The target is a DUF952 domain-containing protein from a Chloroflexota bacterium.

Target sequence: MSRAPILHLTRAEAFRGLAEGEPLRPASLAAEGFIHCTATAEVLLAVANAFYREAPGEFLVLVIDPDRLAAPLKHEPPAPPPPAGHPLAGRLFPHIYGPLNRDAIVAVRAARRAPDGTFLAV

Starting nanobody, numbered sequentially along the chain: QVQLVESGGGVVQPGRSLRLSCAASGFTISSYTMGWYRQAPGKQRELVASIVGYSDRTNYADSVKGRFTISRDNSKNTMYLQMNSLKPEDTAVYYCATFGPWFSDEPSYWGQGTQVTVSS

Folding the sequences together gives this model.
């Protein structure tokens, strides 16, 4: 593997509900054409706290080897673009343009949360 | 508070047209990916059409391509689905939905639904 892993945050219930070997097809794949990822845990943690802090339940971090992806990978601006001066402004994000094959997932970690929903580690 | 309210459903004969509306409040629709979903009796809810936030890029289910058109009027904060050449197979409850920003795996908010019935 010559590229750094990329990360995907998903609900534990959704991931565990998949049949063995079944690729992940988040609703964003049908609606937007791609699966949202981040390049680093730092960025993923920021995203989780900005947008998922009030979402109930357990979240998993899927650690993905980009060299094992069956689908194309592109690095693109976030949608919507963040405001100028936002910590995510100007960053490119990995987007997987197709189903996420299970053998590209090299680790699964539980996101750690405080009782108020704040994400503490990913 | 975020609300999505669908309207425009009804009973129509095959080959006719309907236009569904999804009025949004509590957020600005132009920044978010939104979609129309439908659920026929005994079937799972399926994506019919979507419009991607800032780019206005659209996607359609194969079963509706060439017949349905999704659009937005940002001045009215309203999304539309123009449904032409309707078939009995299009009979379903139609829902509008919105994705949260950036890293949403699934829609964050749903409307109440509007019934479309295509029958002779």
């Amino acid at each position: 593997m010559s590229r750094a892993p990329i990360l995907h945050l998903t609900r534990a219930e959704a991931f565990r509900g998949l049949a063995e070997g079944e690729p992940l097809r988040p609703a964003s794949l049908a609606a937007e054409g791609f699966i949202h990822c981040t390049a680093t845990a730092e960025v993923l943690l920021a995203v989780a706290n900005a947008f998922y802090r009030e979402a109930p339940g357990e979240f998993l971090v899927l650690v993905i080897d980009p060299d094992r992806l069956a689908a194309p990978l592109k690095h693109e601006p976030p949608a919507p673009p963040p405001p100028a001066g936002h910590p995510l402004a100007g960053r490119l994000f990995p987007h997987i343009y197709g189903p996420l094959n299970r053998d590209a997932i090299v680790a699964v970690r539980a996101a750690r949360r405080a009782p108020d929903g704040t994400f503490l580690a990913v | 508070q975020v609300q999505l309210v669908e309207s425009g459903g009804g009973v129509v004969q095959p080959g006719r047209s309907l236009r569904l509306s999804c009025a949004a409040s509590g957020f600005t629709i132009s920044s978010y990916t939104m979609g129309w979903y439908r659920q026929a009796p005994g079937k799972q809810r399926e994506l019919v059409a979507s419009i991607v936030g800032y780019s206005d890029r659209t996607n359609y289910a194969d079963s509706v391509k060439g017949r349905f058109t999704i659009s937005r009027d940002n001045s009215k904060n309203t999304m539309y689905l123009q449904m032409n050449s309707l078939k009995p197979e299009d009979t379903a409850v139609y829902y509008c939905a919105t994705f949260g920003p950036w890293f949403s795996d699934e829609p964050s908010y749903w409307g109440q639904g509007t019934q479309v019935t295509v029958s002779s």

All structures and binding outcomes here come from computation, not measurement.

## Mutant 1: R57K

Problem: The binder's Arg57, in CDR2, hydrogen-bonds to the backbone of target Glu32. Can lysine stand in?

Solution: Predicted affinity holds steady, and the parent sequence stays. Lys57 makes no lasting contact, so the lost bond probably contributes little.

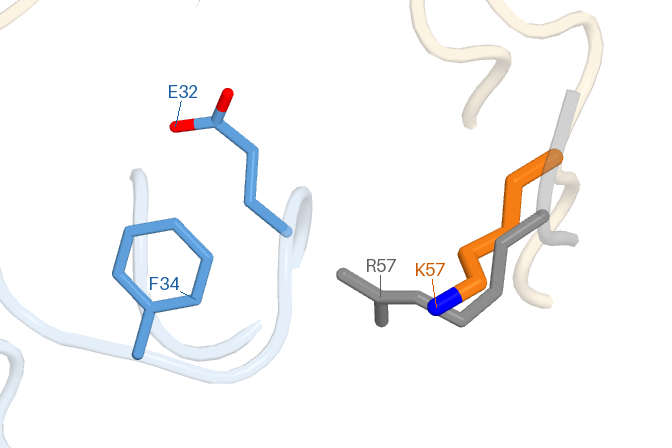
R57K near target Glu32 and Phe34, with the old side chain gray, the new one orange and target residues blue. In every panel, a dashed line is a polar contact in that particular model; the text follows the consensus of the predictions, so the two can differ.

## Mutant 2: D105N

Problem: Asp105, in CDR3, touches target Pro26, hydrogen-bonds to His8 and pairs backbones with Ala27 and Ser28. What does removing its charge do?

Solution: Predicted affinity rises, and D105N enters the parent sequence. Asn105 keeps the backbone pairing, packs against target His8 and adds hydrogen bonds to Ser28, Tyr52 and the His36 backbone. Binder Tyr54 also gains a bond to target Glu32. A neutral amide may be easier to bury here than a carboxylate.

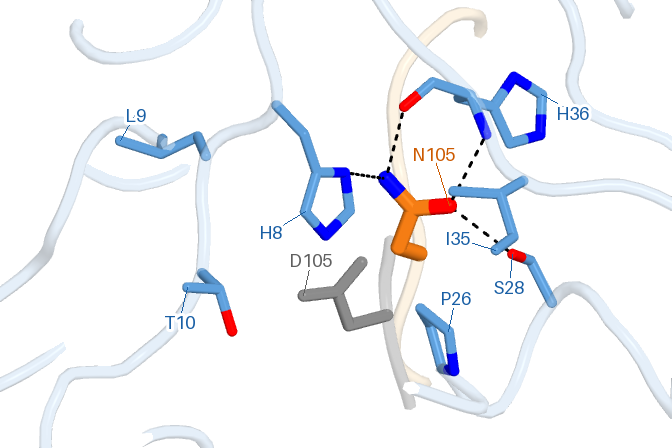
D105N among target His8, Pro26, Ser28 and His36.

## Mutant 3: P101G

Problem: Pro101, in CDR3, rests against target Phe51 and Pro80. What happens when flexible glycine replaces its ring?

Solution: Predicted affinity is about the same, and the mutation is not kept. Gly101 only grazes those residues, suggesting that the proline's packing is dispensable.

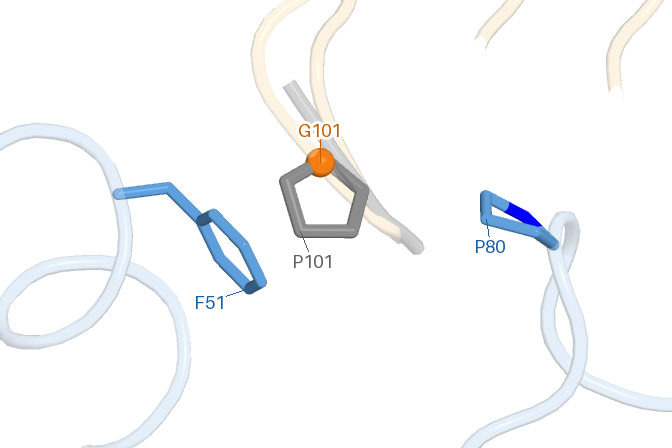
P101G beside target Phe51 and Pro80.

## Mutant 4: Y54F, F99E

Problem: Tyr54, in CDR2, hydrogen-bonds to target Glu32 and lies against Ala79, Pro80 and Pro81. Binder Phe99, in CDR3, covers target Ala27, Ser28 and Ala31. What if the first loses its hydroxyl and the second becomes an acid?

Solution: Predicted affinity falls sharply, and both mutations are dropped. The mutant cannot be placed reliably on the target, so its contacts are unknown. A charge facing the alanine-rich patch is a plausible cause, though Y54F may contribute.

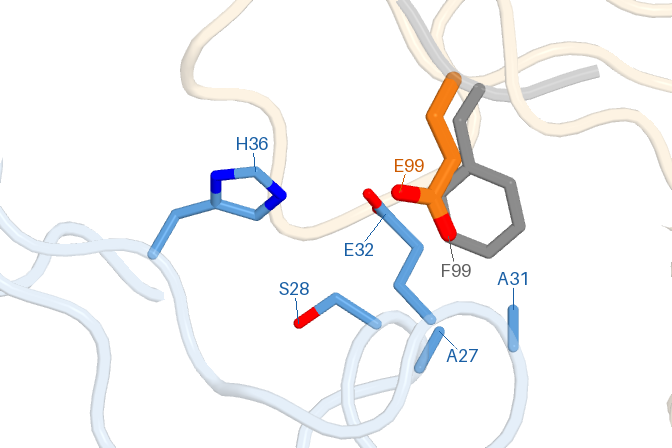
F99E with target Ala27, Ser28 and Ala31.

## Mutant 5: Y32W, P107T

Problem: The binder's Tyr32, in CDR1, has no stable contact, and its Pro107, in CDR3, just brushes target Ala27. How much do these positions matter?

Solution: There is a large fall in predicted affinity, so the parent sequence stands. Trp32 grazes target Pro80, Thr107 still brushes target Ala27, and binder Tyr54 loses its bond to target Glu32. These small changes do not explain so large a loss.

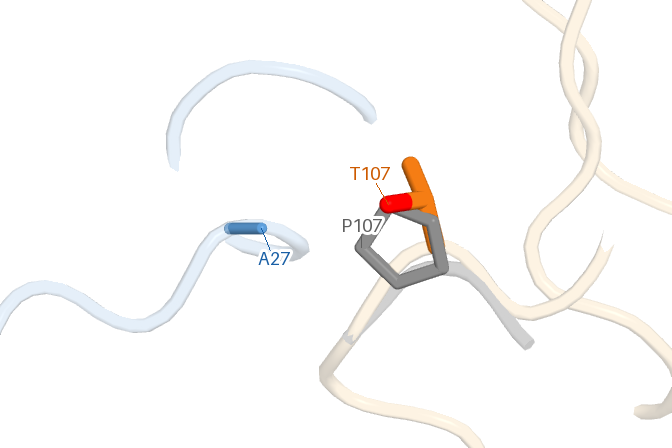
P107T next to target Ala27.

## Mutant 6: Y32R, F103Y

Problem: Phe103, in CDR3, occupies a pocket lined by target Thr38, Val47, Phe51, Leu88 and Phe93. What follows if it gains a hydroxyl while the binder's noncontacting Tyr32 becomes arginine?

Solution: The pair raises predicted affinity, and both are carried forward. Tyr103 hydrogen-bonds to the backbone of target Leu9, and its packing now includes His36, Cys37, Leu44 and Tyr52. Binder Arg32 makes no steady contact, so a better-filled pocket is the likelier explanation, although neither mutation is tested alone.

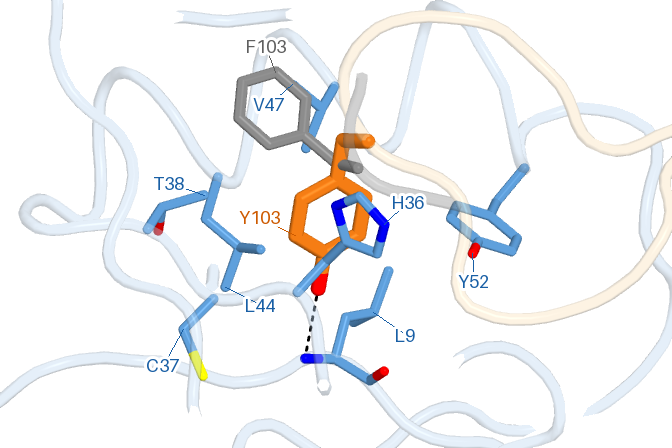
F103Y among target Leu9, His36, Leu44, Val47 and Tyr52.

## Mutant 7: R57K

Problem: In the updated parent sequence, Arg57 still bonds to the backbone of target Glu32. How does lysine fare in this setting?

Solution: Again predicted affinity hardly moves, and arginine stays. Lys57 finds no steady partner, reinforcing the inference that this bond is minor.

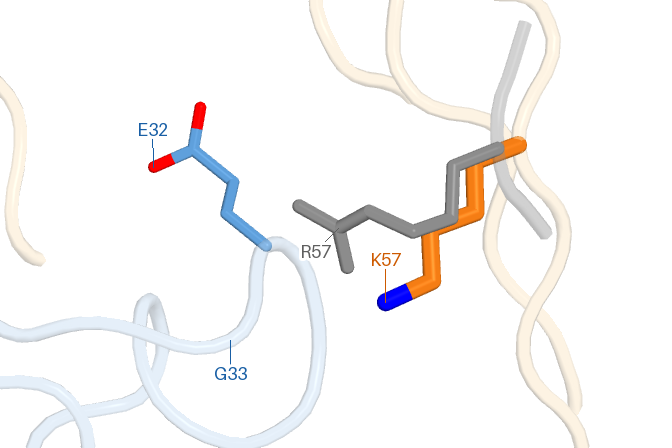
R57K near target Glu32 and Gly33.

## Mutant 8: Y54V, P101W, Y103L, S104T

Problem: In the parent sequence, Tyr54 meets target Glu32 and Ala79, Pro101 touches target Phe51, Tyr103 fills the pocket, and Ser104 bonds through its backbone to target His36. What comes of redistributing their bulk?

Solution: Predicted affinity falls, and none is kept. Val54 touches target Pro81, Trp101 reaches target Phe51 and Pro83, and Thr104 meets target Phe51 and Tyr52. Leu103, however, retains only target Val47, and binder Trp102 loses its bonds to target Ala79 and Pro80. The added packing may not repay an underfilled pocket.

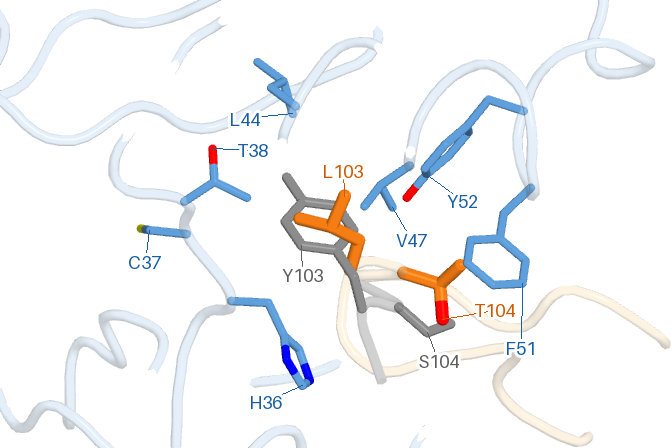
Y103L and S104T with target His36, Val47, Phe51 and Tyr52.

## Mutant 9: S31I, P101W, Y103H, N105L

Problem: The binder's Ser31, in CDR1, grazes target Pro80, and its Pro101 touches target Phe51. Its Tyr103 sits in the pocket, while Asn105 bonds to target Ala27, Ser28, His36 and Tyr52. How do three hydrophobic replacements and a histidine perform?

Solution: Predicted affinity falls steeply, and the set is discarded. Ile31 still grazes target Pro80, and Trp101 spreads along target Pro80 to Pro83. His103 loses most of the pocket contacts, while Leu105 shifts toward target Thr10 and Phe59, shedding most of the asparagine's bonds. Either loss could be responsible.

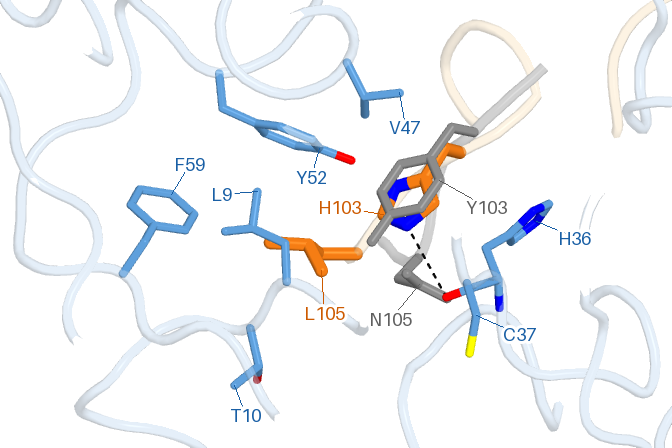
Y103H and N105L with target Thr10, His36, Val47, Tyr52 and Phe59.

## Mutant 10: Y54G, G100A, P101G, Y103W

Problem: Binder Tyr54 contacts target Glu32 and Ala79. In CDR3, Gly100 has no steady partner, Pro101 touches target Phe51, and Tyr103 bonds to target Leu9 from the pocket. What if two positions shrink to glycine and two grow?

Solution: Predicted affinity rises, and all four join the parent sequence. Trp103 keeps the tyrosine's packing partners and bonds to the backbone of target Cys37 instead of Leu9. Ala100 meets target Phe51, while the glycines make only glancing contact. Binder Trp102 gains target Val47, Pro81 and Phe93 but leaves Ala79. The loop may seat its aromatic rings more fully, though no single mutation can take the credit.

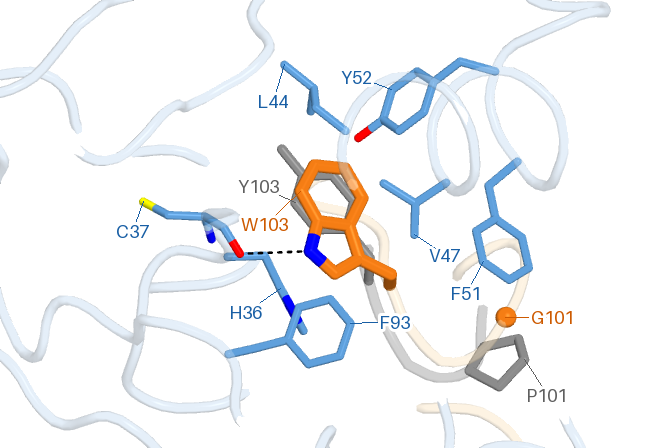
Y103W and P101G with target Cys37, Val47, Phe51 and Phe93.

## Mutant 11: G54Y, N105D

Problem: Binder Gly54 brushes target Pro81, and Asn105 holds its network around target Ser28 and His36. What does restoring both starting residues do?

Solution: The result is a large fall in predicted affinity, and neither is retained. Tyr54 lies along target Ala79 to Pro81, Asp105 keeps the hydrogen bonds, and binder Ala100 loses target Phe51. The contacts explain little. Burying a charge may be costly, as mutant 2 suggests, but the tyrosine could also matter.

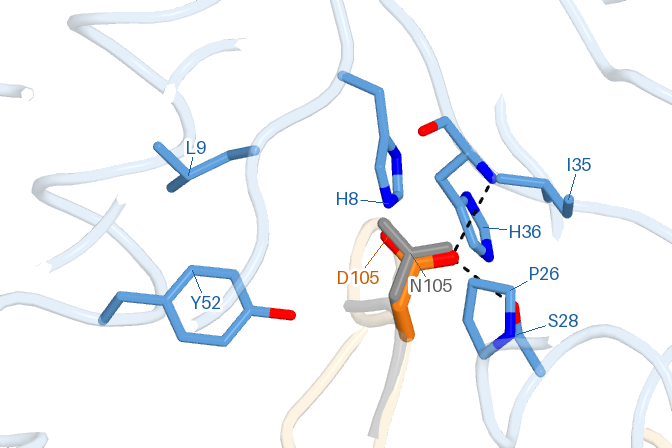
N105D among target His8, Pro26, Ser28, His36 and Tyr52.

## Mutant 12: R57H, A100W, W102M, N105I

Problem: Trp102, in CDR3, nestles among target Val47, Phe51, His86, Leu88, Phe93 and a proline-rich loop. Binder Arg57 bonds to target Glu32, Ala100 touches target Phe51, and Asn105 has its polar network. What is the effect of replacing all four?

Solution: Predicted affinity falls far below that of the parent sequence, which stays. His57 loses contact, Trp100 touches only target Phe51, Met102 covers less of the hollow, and Ile105 gives up the bonds to target Ser28 and His36. Several losses probably add up.

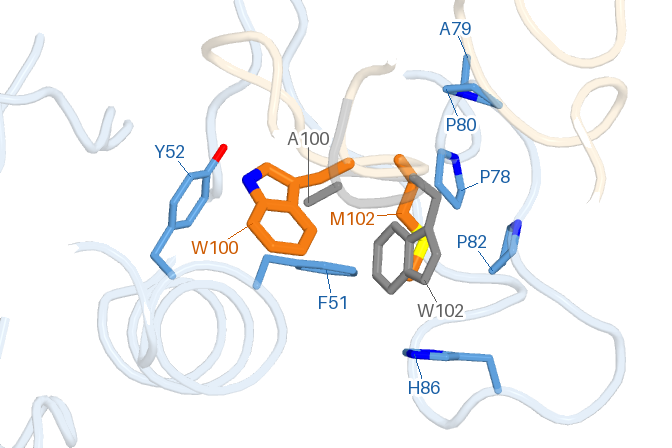
W102M and A100W with target Phe51, Pro78, Pro82 and His86.

## Mutant 13: N59R

Problem: Asn59, in CDR2, hydrogen-bonds to the backbone of target Ala31. What does a long, positive side chain do here?

Solution: Predicted affinity is essentially unchanged, so asparagine remains. Arg59 bonds to the backbone of target Ala30 and leans on Glu32, apparently an even trade.

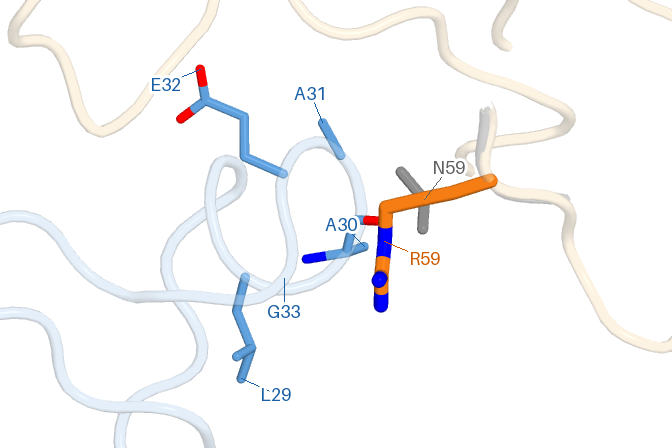
N59R beside target Ala30, Ala31 and Glu32.

## Mutant 14: N105R

Problem: Binder Asn105 makes its hydrogen bonds while tucked against target His8, Pro26 and His36. Can arginine, another hydrogen-bond donor, serve?

Solution: Predicted affinity falls heavily, and the mutation is rejected. Arg105 reaches the backbone of target Leu9 but loses His8, Pro26 and His36, and comes close to the target's Arg11. Excess length and charge repulsion are the likely causes.

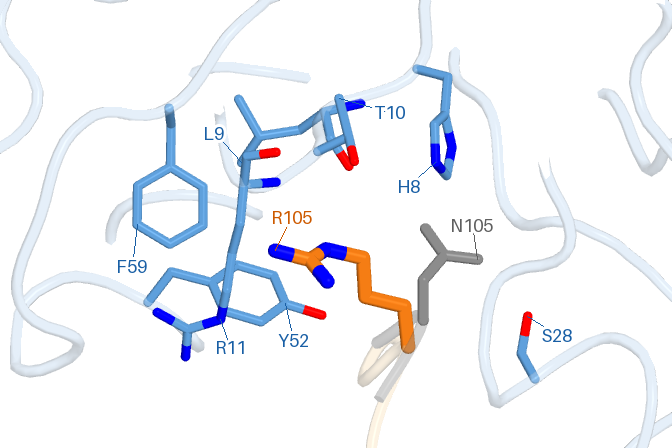
N105R with target His8, Leu9, Arg11 and Tyr52.

## Mutant 15: T33R, V52I, F99Y, G101N

Problem: Thr33, in CDR1, bonds to target Glu32, and Val52, in CDR2, grazes target Ala31 and Glu32. Binder Phe99 covers the alanine-rich patch, while Gly101 brushes target Phe51 and Pro80. What happens when all four grow?

Solution: Predicted affinity falls markedly, leaving the parent sequence in place. No dependable binding arrangement emerges. Crowding against the target's short helix around Ala31 is possible, but the cause cannot be assigned.

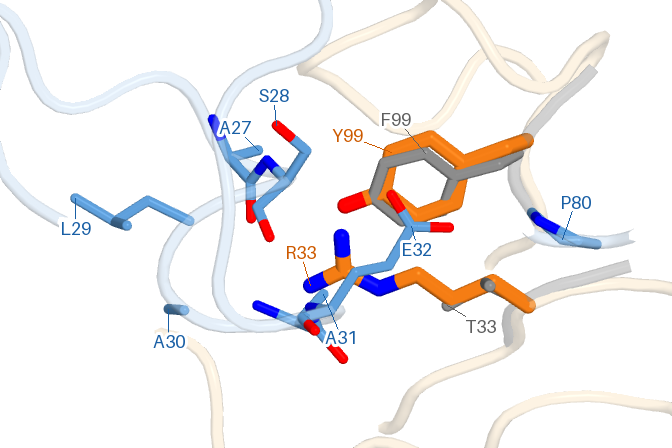
T33R and F99Y, with the mutant laid onto the parent's pose, near target Ala27, Ser28, Ala31 and Glu32.

## Mutant 16: W102N

Problem: Binder Trp102 lies against target Phe51, Leu88, Phe93 and the proline-rich loop, among other neighbours. How does a small polar residue compare?

Solution: A steep fall in predicted affinity follows, and tryptophan stays. Asn102 hydrogen-bonds to target His36, Ala79 and Pro80, but the broad packing disappears, and binder Trp103 loses its bond to target Cys37. Polar bonds seem unable to replace the buried ring.

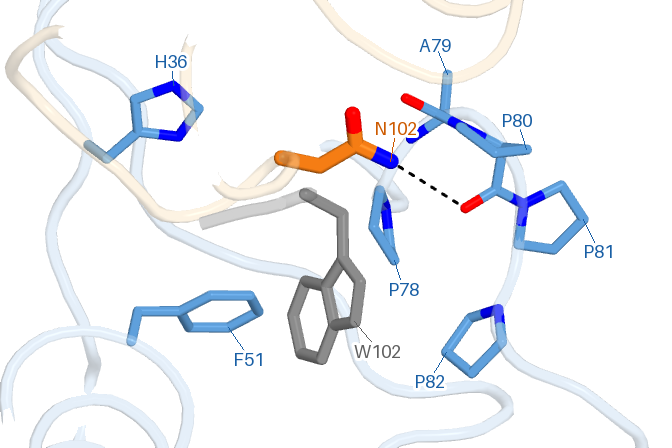
W102N with target His36, Phe51, Ala79 and Pro80.

## The final design

The best design is mutant 10, which carries Y32R, Y54G, G100A, P101G, F103W and D105N relative to the start. Its predicted affinity is far higher than the starting nanobody's, and its interface is modelled with confidence.

Final sequence: QVQLVESGGGVVQPGRSLRLSCAASGFTISSRTMGWYRQAPGKQRELVASIVGGSDRTNYADSVKGRFTISRDNSKNTMYLQMNSLKPEDTAVYYCATFAGWWSNEPSYWGQGTQVTVSS

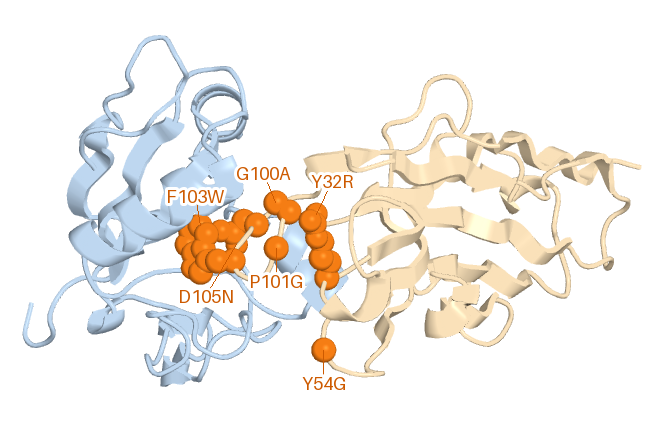
The final complex, with the target pale blue, the binder pale orange and side chains that differ from the start as orange spheres.

The predictions favor an interface carried by CDR3. Binder position 102 suits tryptophan, spread between the target's proline-rich loop and nearby hydrophobic residues. Position 103 appears to prefer a large aromatic ring that can hydrogen-bond to the pocket's backbone, though it never changes alone. Position 105 favors compact, neutral, polar asparagine between target Ser28 and His36.

Around this core, binder Phe99 covers target Ala27, Ser28 and Ala31, binder Thr33 bonds to target Glu32, and binder Glu106 forms a salt bridge with target Arg11, although their separate contributions are untested. R57K, N59R and P101G are tolerated.

The predictions argue against shrinking binder residues 102 or 103, and against charged or purely hydrophobic side chains at 105. They also suggest caution around Phe99, since both mutants that alter it, alongside other residues, lose a well-defined fit to the target.